# An antibody Fv at an exposed tyrosine of GroES

A tyrosine on a loop of the bacterial co-chaperonin GroES marks the site addressed by this antibody Fv. All structures and binding outcomes described here come from computation, not measurement.

Target sequence: MKFKPLADRILGKIEEQEQKTESGIIIPDTAKEKPQKAKVEAVGGDVEHVKVGDLVLFAKYSGTELKLNDQDYIILKEDDVLGIFE

Starting Fv: VH: EVQLVQSGAEVKKPGESLKISCKGSGYDFTLYYIGWVRQMPGKGLEWMGIILPLKDESRYSPSFQGQVTISADKSITTAYLQWSSLKASDTAMYYCARGPSVTSQDAFGLWGQGTLVTVSS VL: DIVMTQTPLSSPVTLGQPASISCRSSQSLEGILKENALSWLQQRPGQPPRLLIYEASNRASGVPDRFSGSGAGTDFTLKISRVEAEDVGVYYCMQEFRLPLTFGGGTKVEIK

Co-folded model of the target and the binder:
Amino acid sequence: MKFKPLADRILGKIEEQEQKTESGIIIPDTAKEKPQKAKVEAVGGDVEHVKVGDLVLFAKYSGTELKLNDQDYIILKEDDVLGIFE
Amino acid sequence: EVQLVQSGAEVKKPGESLKISCKGSGYDFTLYYIGWVRQMPGKGLEWMGIILPLKDESRYSPSFQGQVTISADKSITTAYLQWSSLKASDTAMYYCARGPSVTSQDAFGLWGQGTLVTVSS
Amino acid sequence: DIVMTQTPLSSPVTLGQPASISCRSSQSLEGILKENALSWLQQRPGQPPRLLIYEASNRASGVPDRFSGSGAGTDFTLKISRVEAEDVGVYYCMQEFRLPLTFGGGTKVEIK
């Protein structure tokens, strides 16, 4: 099933959280770190900076969760993206 | 020491404005949500709203939307709860609490001491 | 909005005996990583709330092991294995899954 985000929206696939897999996040160093990351699978026509294949960081309470084919996704506005892991 | 310190008790009359504060120290203030909670005398806890100072982004409970303003001043690591016109029904204890950060799903585990607001004619 | 229903409203307990508090949510609090965004708070008389349990079952730092949380989805339980005098207060469940955040109505624990 294909999903096409509209406007400035991004479809991201939620990354599985691993306590020992921590990279690219510089700001806090905490024992309970659970970064909100998503792999971008589709972008809307108004998206300017985020591309398919990017791994993005977003804050908790951002976006809208979506389940497609038993997989967990999130719909974010580009403005909800805090950064891109490179 | 990581802490939230709130401004002192207030005694006000209906129709007056008020801005109470919650100062965070000992951590990177901008990266954590700060929430505000009301407790009316003898009643339970009510979530009012939250702010993420990094984005200067406030979100409100429907019951409090348009009733209060939540803001933050990053330069002095302080969050605010503000009324433009107090009502007697605003008499309550108000708490701030620190929740998740931009990189973690921390629970609301750090609470201020509370600010008692009394509104009477 | 997610409605949190907490029972009982009052739990008078003989010192040294167990107490059990139930919290039910109108929607599942289970996130995509199977975590449950449910916290238990204690409020002693005249004090601010204190976090006891986060993510349904994890004890916060400094919380005695007589406090335990369990449950998943929509049904959650806080247990105090042996109530002590210092445990008197009101206990709240809080969902942290989705805005607006919401609390249960509270359970007053007191020594009879």
């Amino acid at each position: 099933m294909k999903f096409k985000p509209l406007a400035d929206r991004i479809l991201g696939k939620i990354e599985e959280q691993e306590q020992k897999t921590e990279s690219g996040i510089i700001i806090p160093d905490t024992a309970k770190e659970k970064p909100q990351k998503a792999k971008v699978e589709a972008v809307g026509g108004d998206v300017e900076h985020v591309k398919v294949g990017d791994l993005v960081l977003f804050a908790k309470y951002s976006g809208t969760e979506l389940k497609l084919n038993d997989q967990d996704y999130i719909i974010l506005k580009e403005d909800d993206v805090l950064g891109i892991f490179e | 020491e990581v802490q939230l310190v709130q401004s002192g008790a207030e005694v006000k009359k209906p129709g007056e404005s008020l801005k109470i504060s919650c100062k965070g120290s000992g951590y990177d203030f901008t990266l954590y949500y700060i929430g505000w909670v009301r407790q009316m005398p003898g009643k339970g806890l009510e979530w009012m709203g939250i702010i993420l100072p990094l984005k200067d982004e406030s979100r409100y409970s429907p019951s409090f939307q348009g009733q209060v303003t939540i803001s933050a001043d990053k330069s002095i690591t302080t969050a605010y709860l503000q009324w433009s016109s107090l009502k007697a029904s605003d008499t309550a204890m108000y708490y701030c609490a620190r929740g998740p950060s931009v990189t973690s799903q921390d629970a609301f585990g750090l609470w201020g001491q509370g600010t008692l607001v009394t509104v009477s004619s | 909005d997610i409605v949190m229903t907490q029972t009982p409203l009052s739990s008078p307990v003989t010192l040294g005996q167990p107490a059990s508090i139930s919290c039910r949510s109108s929607q599942s609090l289970e996130g995509i990583l199977k975590e449950n965004a449910l916290s238990w708070l204690q409020q002693r008389p005249g004090q601010p709330p204190r976090l006891l349990i986060y993510e349904a079952s994890n004890r916060a730092s400094g919380v005695p092991d007589r406090f335990s949380g369990s449950g998943a989805g929509t049904d959650f339980t806080l247990k105090i294995s042996r109530v002590e005098a210092e445990d008197v207060g009101v206990y709240y469940c809080m969902q942290e899954f989705r805005l607006p955040l919401t609390f249960g109505g509270g359970t007053k624990v007191e020594i009879k």

Numbering is sequential along each chain and follows no antibody convention. In the starting model, that tyrosine, target Tyr61, lies among heavy Tyr33, Ile50 and Pro100 and light Leu99 and Leu101. The heavy chain also reaches target Leu82 and the loop bearing Glu33 and Lys34, while light Ile32 lies against target Ile14, Glu65 and Asp72. Each variant is built on the best design so far, the incumbent, and compared with it.

## 1. Light Leu99 to Phe

Light Leu99 to Phe is predicted to be an affinity-reducing substitution. The CDR-L3 leucine rests against target Tyr61, whereas the variant yields no reliable model of the complex. A larger, rigid ring may crowd the tyrosine. Leucine stays.

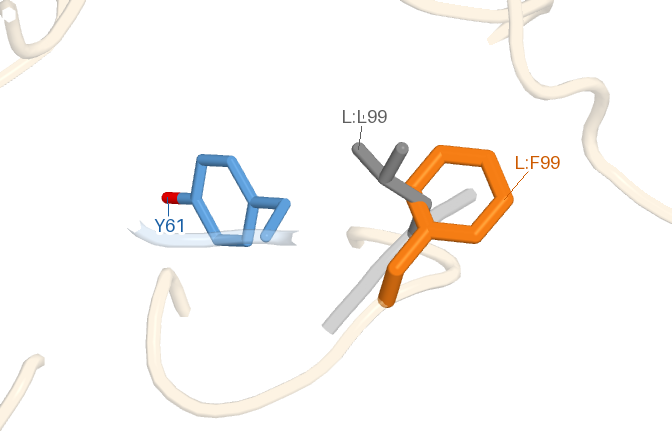
Light Leu99 to Phe beside target Tyr61, with the old side chain gray, the new one orange and the target blue. The close-ups each come from a single predicted structure, whose polar contacts are dashed; the description keeps to bonds found in a majority of the models.

## 2. Heavy Val102 to Phe

Should the binder carry heavy Val102 to Phe, its affinity is expected to fall. This CDR-H3 valine makes a nonpolar contact with Leu82 on a target strand. Phenylalanine cannot be placed with confidence, so excess bulk is only a plausible explanation. The incumbent stands.

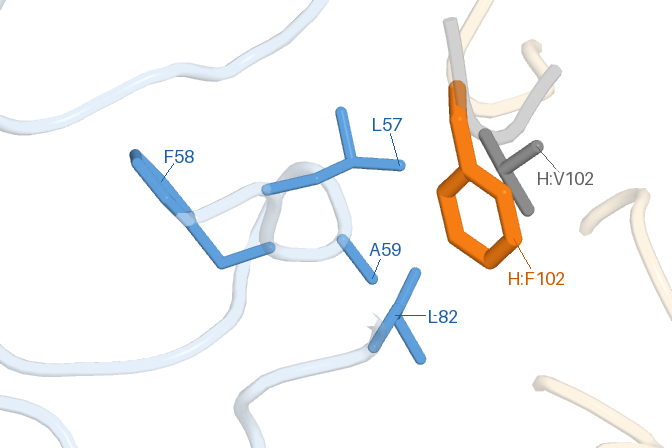
Heavy Val102 to Phe, with target Leu57, Phe58, Ala59 and Leu82.

## 3. Heavy Thr103 to Ser and light Ile32 to Leu

Modelled with heavy Thr103 to Ser and light Ile32 to Leu, the Fv is seemingly no different as a binder. The CDR-L1 leucine covers target Ile14, Glu65 and Asp72, as isoleucine does. In CDR-H3, serine gives up threonine's hydrogen bonds to target Glu33 and the Lys34 backbone and merely grazes that region. Heavy Gln105 may compensate by bonding to the same backbone and meeting target Gln36. Neither substitution is kept.

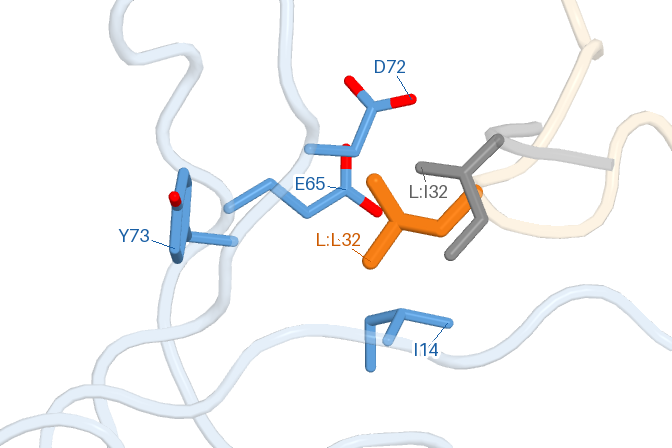
Light Ile32 to Leu, with target Ile14, Glu65, Asp72 and Tyr73.

## 4. Heavy Lys55 to Asn and Thr103 to Ser

Heavy Lys55 to Asn with heavy Thr103 to Ser is computed to be an affinity-reducing change. The CDR-H2 lysine hydrogen-bonds to the backbone of target Asp79 and lies along Leu82, while the threonine holds target Glu33 and Lys34. The new arrangement is uncertain. Serine's tolerance in variant 3 hints that asparagine lacks the necessary reach, but neither is tested alone. Both are dropped.

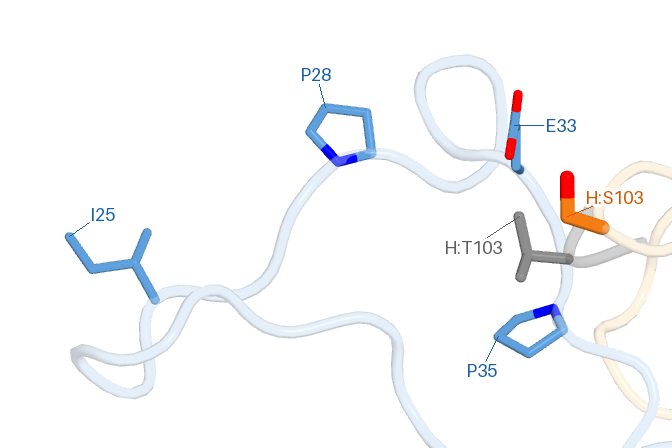
Heavy Thr103 to Ser, with target Ile25, Pro28, Glu33 and Pro35.

## 5. Heavy Val102 to Ile and Thr103 to Leu

With heavy Val102 to Ile and Thr103 to Leu, predicted affinity holds about steady. Isoleucine preserves the contact with target Leu82. Leucine loses the hydrogen bond to target Glu33 but keeps the one to Lys34, which joins backbone to backbone and needs no hydroxyl. A new salt bridge between light Arg98 and target Glu65 may offset the loss. The incumbent remains.

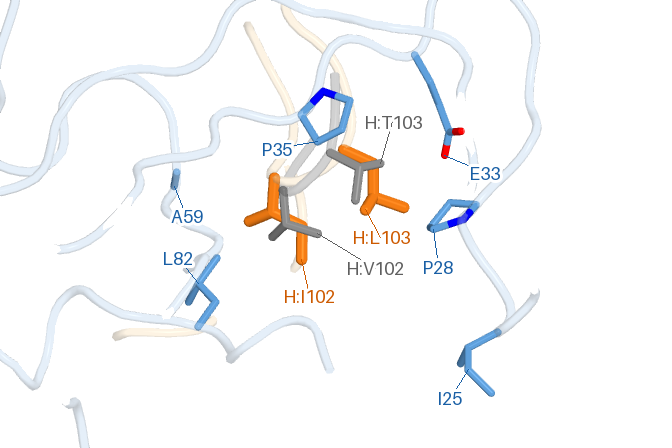
Heavy Val102 to Ile and Thr103 to Leu, with target residues including Glu33, Pro35, Ala59 and Leu82.

## 6. Heavy Ile50 to Asn

The heavy Ile50 to Asn variant, modelled with the target, appears to be a weaker binder. This CDR-H2 isoleucine forms part of the nonpolar wall around target Tyr61. No dependable geometry emerges for asparagine, whose amide would probably shed water there without finding a partner. Isoleucine is retained.

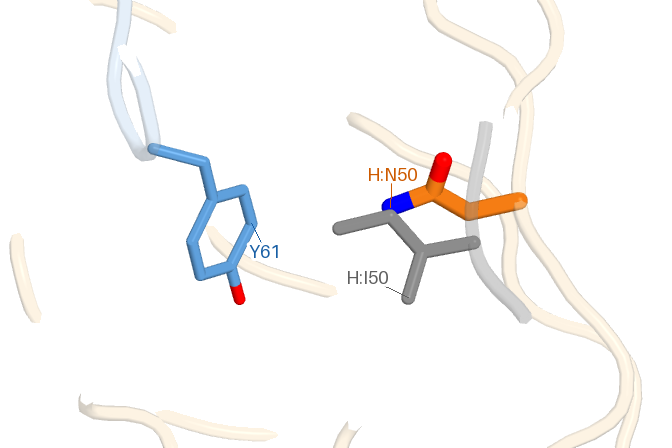
Heavy Ile50 to Asn, with target Tyr61.

## 7. Heavy Ser104 to Gly

Heavy Ser104 to Gly is an affinity-reducing substitution in the prediction. The serine only brushes target Lys32, Glu33 and Lys34, and the variant's placement is unresolved, so contacts do not explain the result. Glycine may make CDR-H3 too flexible. Serine stays.

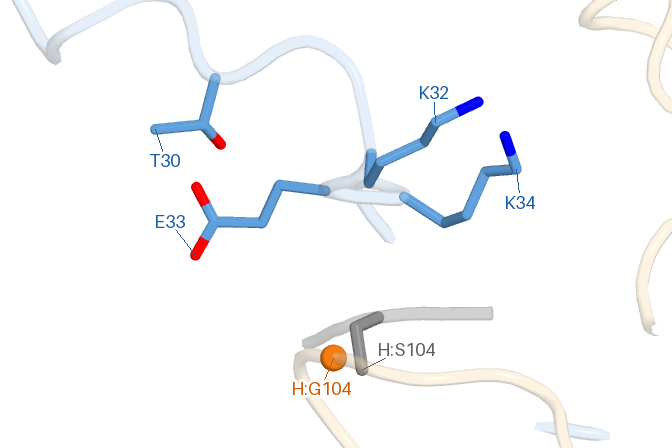
Heavy Ser104 to Gly, with target Thr30, Lys32, Glu33 and Lys34.

## 8. Heavy Val102 to Gln

Should the binder carry heavy Val102 to Gln, its computed affinity falls. Valine's contact with target Leu82 gives way to a complex too uncertain to interpret. A longer, polar side chain is presumably a poor partner for that leucine. The incumbent is unchanged.

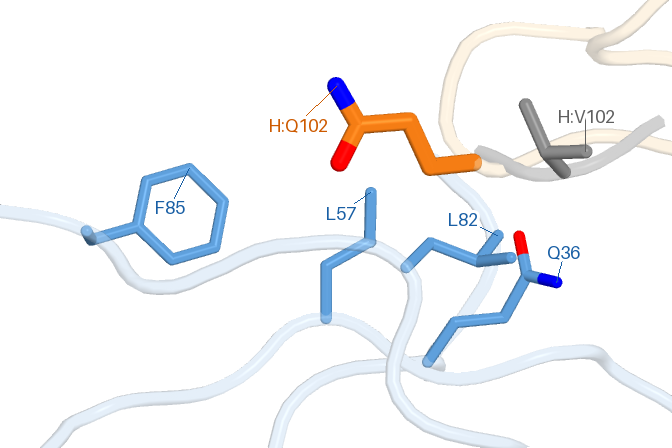
Heavy Val102 to Gln, with target Gln36, Leu57, Leu82 and Phe85.

## 9. Heavy Tyr33 to Phe

The heavy Tyr33 to Phe variant, modelled in the complex, is seemingly a stronger binder. Removing the hydroxyl costs this CDR-H1 residue its hydrogen bond to the target Lys60 backbone, but the ring still meets Lys60 and Tyr61 and now adds Ala59. Elsewhere, the light Glu96 backbone bonds to target Lys60, and light Arg98 pairs with target Glu65. The plain ring may let the target loop settle more favorably. This variant becomes the incumbent.

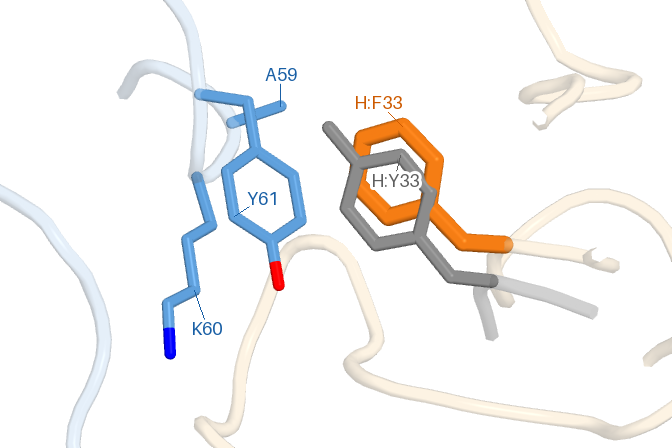
Heavy Tyr33 to Phe, with target Ala59, Lys60 and Tyr61.

## 10. Heavy Val102 to Ile and Thr103 to Ile

Heavy Val102 to Ile with Thr103 to Ile is predicted to reduce affinity. Local contacts hardly change: position 102 still meets target Leu82, and position 103 only skims target Glu33, Lys34 and Pro35, as threonine does in this incumbent. Light Leu33 gains contact with target Lys34, but light Glu96 loses its backbone bond to target Lys60. The added bulk may shift the wider interface. Neither substitution is adopted.

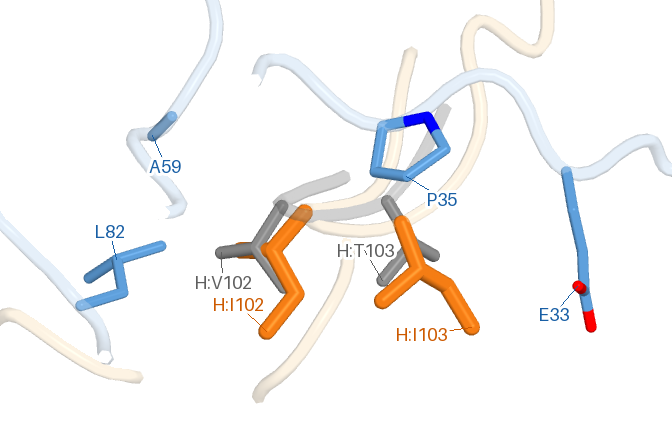
Heavy Val102 to Ile and Thr103 to Ile, with target Glu33, Pro35, Ala59 and Leu82.

## 11. Heavy Arg59 to Phe

If the binder carries heavy Arg59 to Phe, its affinity is expected to fall steeply. The CDR-H2 arginine lies against target Tyr61 and hydrogen-bonds to its backbone. The variant gives no trustworthy structure, but a phenyl ring cannot donate that bond, which probably contributes. Arginine stays.

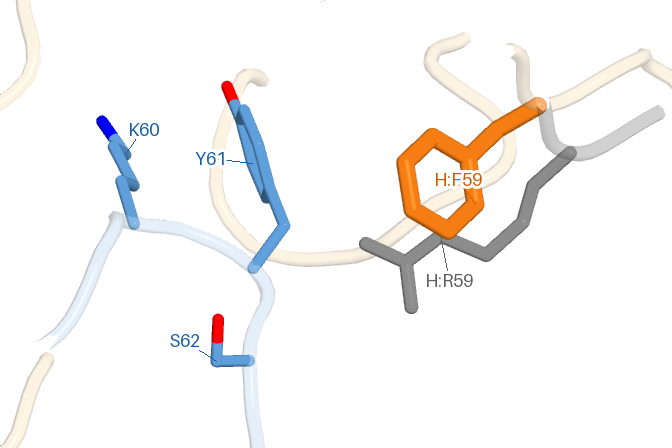
Heavy Arg59 to Phe, with target Lys60, Tyr61 and Ser62.

## 12. Heavy Asp28 to Ser and light Ala37 to Asp

Modelled with heavy Asp28 to Ser and light Ala37 to Asp, the Fv appears to bind more strongly. Heavy position 28, in CDR-H1, has no persistent target contact before or after. In CDR-L1, alanine has none either, but aspartate forms a salt bridge with target Lys60. That charge pairing is a plausible contributor, although the two effects are not separated. Both substitutions enter the incumbent.

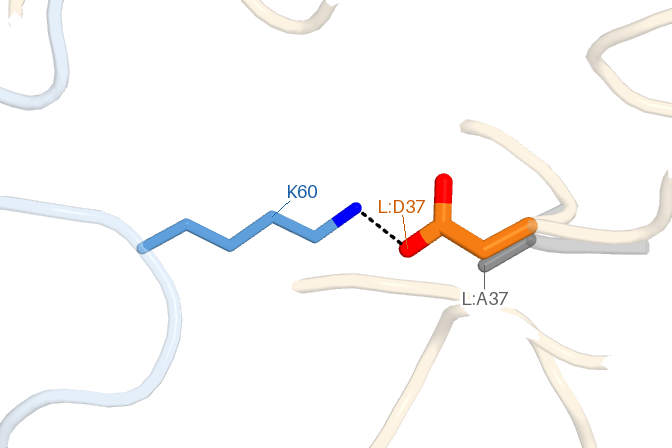
Light Ala37 to Asp, with target Lys60.

## 13. Heavy Arg59 to Leu and light Gly31 to Lys

Heavy Arg59 to Leu with light Gly31 to Lys is computed to be a strongly affinity-reducing change. Leucine forfeits the bond to the target Tyr61 backbone and makes no lasting contact. In CDR-L1, where glycine stands clear of the target, lysine brings a positive charge close to target Lys60. Either could hurt, and renewed contact between heavy Ile50 and target Tyr61 does not rescue the pair. The incumbent holds.

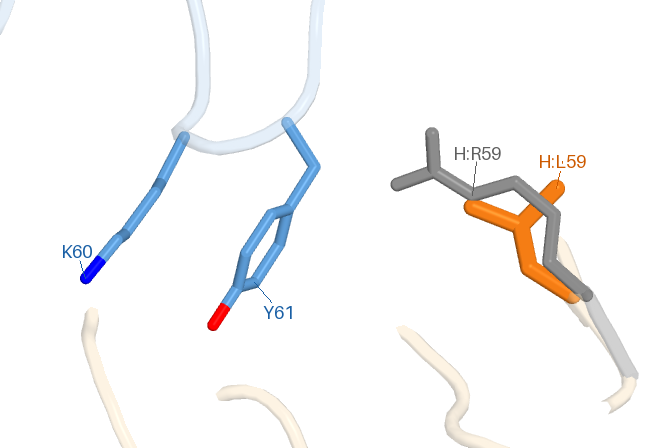
Heavy Arg59 to Leu, with target Lys60 and Tyr61.

## 14. Light Phe97 to Tyr

Should the binder carry light Phe97 to Tyr, its predicted affinity rises. The CDR-L3 phenylalanine scarcely reaches target Tyr61, whereas tyrosine lies against target Glu65 and hydrogen-bonds to it. A hydroxyl suits a carboxylate, which likely explains the gain. Heavy Ile50 also regains contact with target Tyr61, and heavy Thr103 its bond to target Glu33. The variant becomes the incumbent.

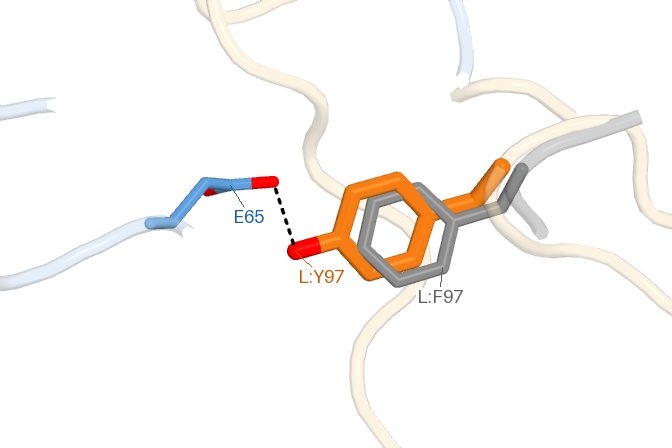
Light Phe97 to Tyr, with target Glu65.

## 15. Heavy Val102 to Met

The heavy Val102 to Met variant, as modelled, is seemingly a much weaker binder. Methionine still touches target Leu82, but heavy Lys55 no longer does, and heavy Thr103 loses its bond to target Glu33. The longer side chain may displace its neighbors, suggesting that hydrophobicity alone is insufficient here. Valine is retained.

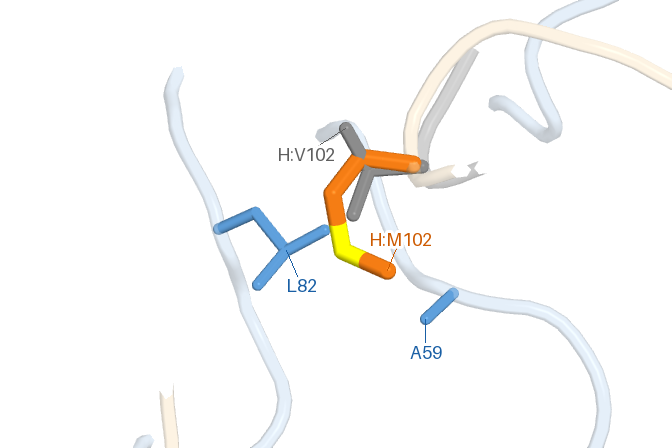
Heavy Val102 to Met, with target Ala59 and Leu82.

## 16. Heavy Leu52 to Val and Phe108 to Val

Heavy Leu52 to Val with Phe108 to Val is predicted to reduce affinity sharply. Leu52 in CDR-H2 grazes target Ala59, and Phe108 in CDR-H3 grazes target Tyr61; neither valine maintains contact. Heavy Ile50 parts from target Tyr61 and heavy Thr103 loses its bond to target Glu33, although heavy Gln105 gains one to target Gln36. One or both larger residues may brace the binding loops. The pair is discarded.

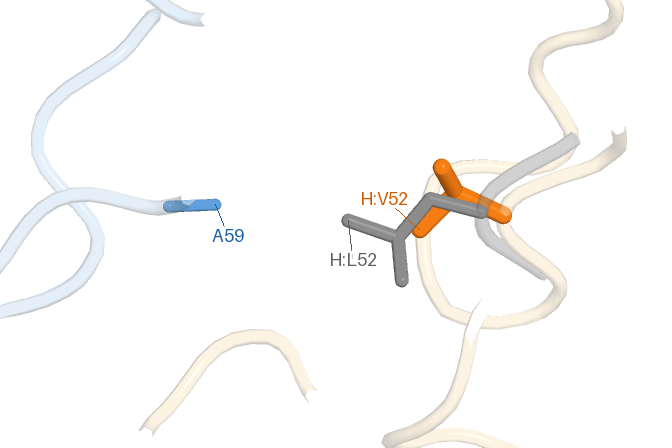
Heavy Leu52 to Val, with target Ala59.

## The resulting design

The best design is variant 14, carrying heavy Asp28 to Ser and Tyr33 to Phe with light Ala37 to Asp and Phe97 to Tyr. It is predicted to bind far better than the starting Fv, and its interface is modelled with confidence.

Final Fv: VH: EVQLVQSGAEVKKPGESLKISCKGSGYSFTLYFIGWVRQMPGKGLEWMGIILPLKDESRYSPSFQGQVTISADKSITTAYLQWSSLKASDTAMYYCARGPSVTSQDAFGLWGQGTLVTVSS VL: DIVMTQTPLSSPVTLGQPASISCRSSQSLEGILKENDLSWLQQRPGQPPRLLIYEASNRASGVPDRFSGSGAGTDFTLKISRVEAEDVGVYYCMQEYRLPLTFGGGTKVEIK

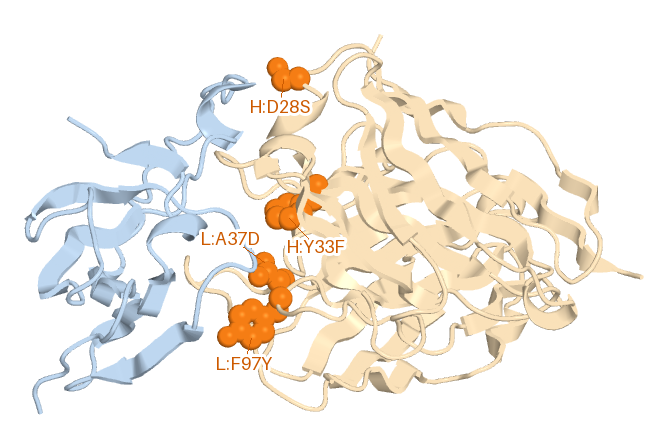
The whole final complex, with the target pale blue, the binder pale orange and side chains that differ from the start as orange spheres.

## What GroES asks of a binder

The predictions favor a largely nonpolar enclosure for target Tyr61, built from heavy Phe33, Ile50 and Pro100 and light Leu99 and Leu101. Heavy Arg59 and the light Glu96 backbone secure the same loop with hydrogen bonds. Around it, the favored design offers complementary polar groups: light Asp37 to target Lys60, light Glu55 to target Lys34, and the light Tyr97 hydroxyl to target Glu65.

At target Leu82, the preference is for a compact, branched side chain at heavy 102, with valine unsurpassed, beside the long heavy Lys55 that also reaches target Asp79 and Asp80. Heavy 103 and light 32 tolerate some variation, though only in the combinations tried.

The predictions disfavor extra bulk at light 99, a polar amide at heavy 50, long or aromatic residues at heavy 102, hydrophobic replacements for heavy Arg59, and glycine at heavy 104. On the less certain evidence of paired substitutions, they also argue against positive charge near target Lys60 and against shrinking heavy Leu52 and Phe108, however slight their direct contacts appear.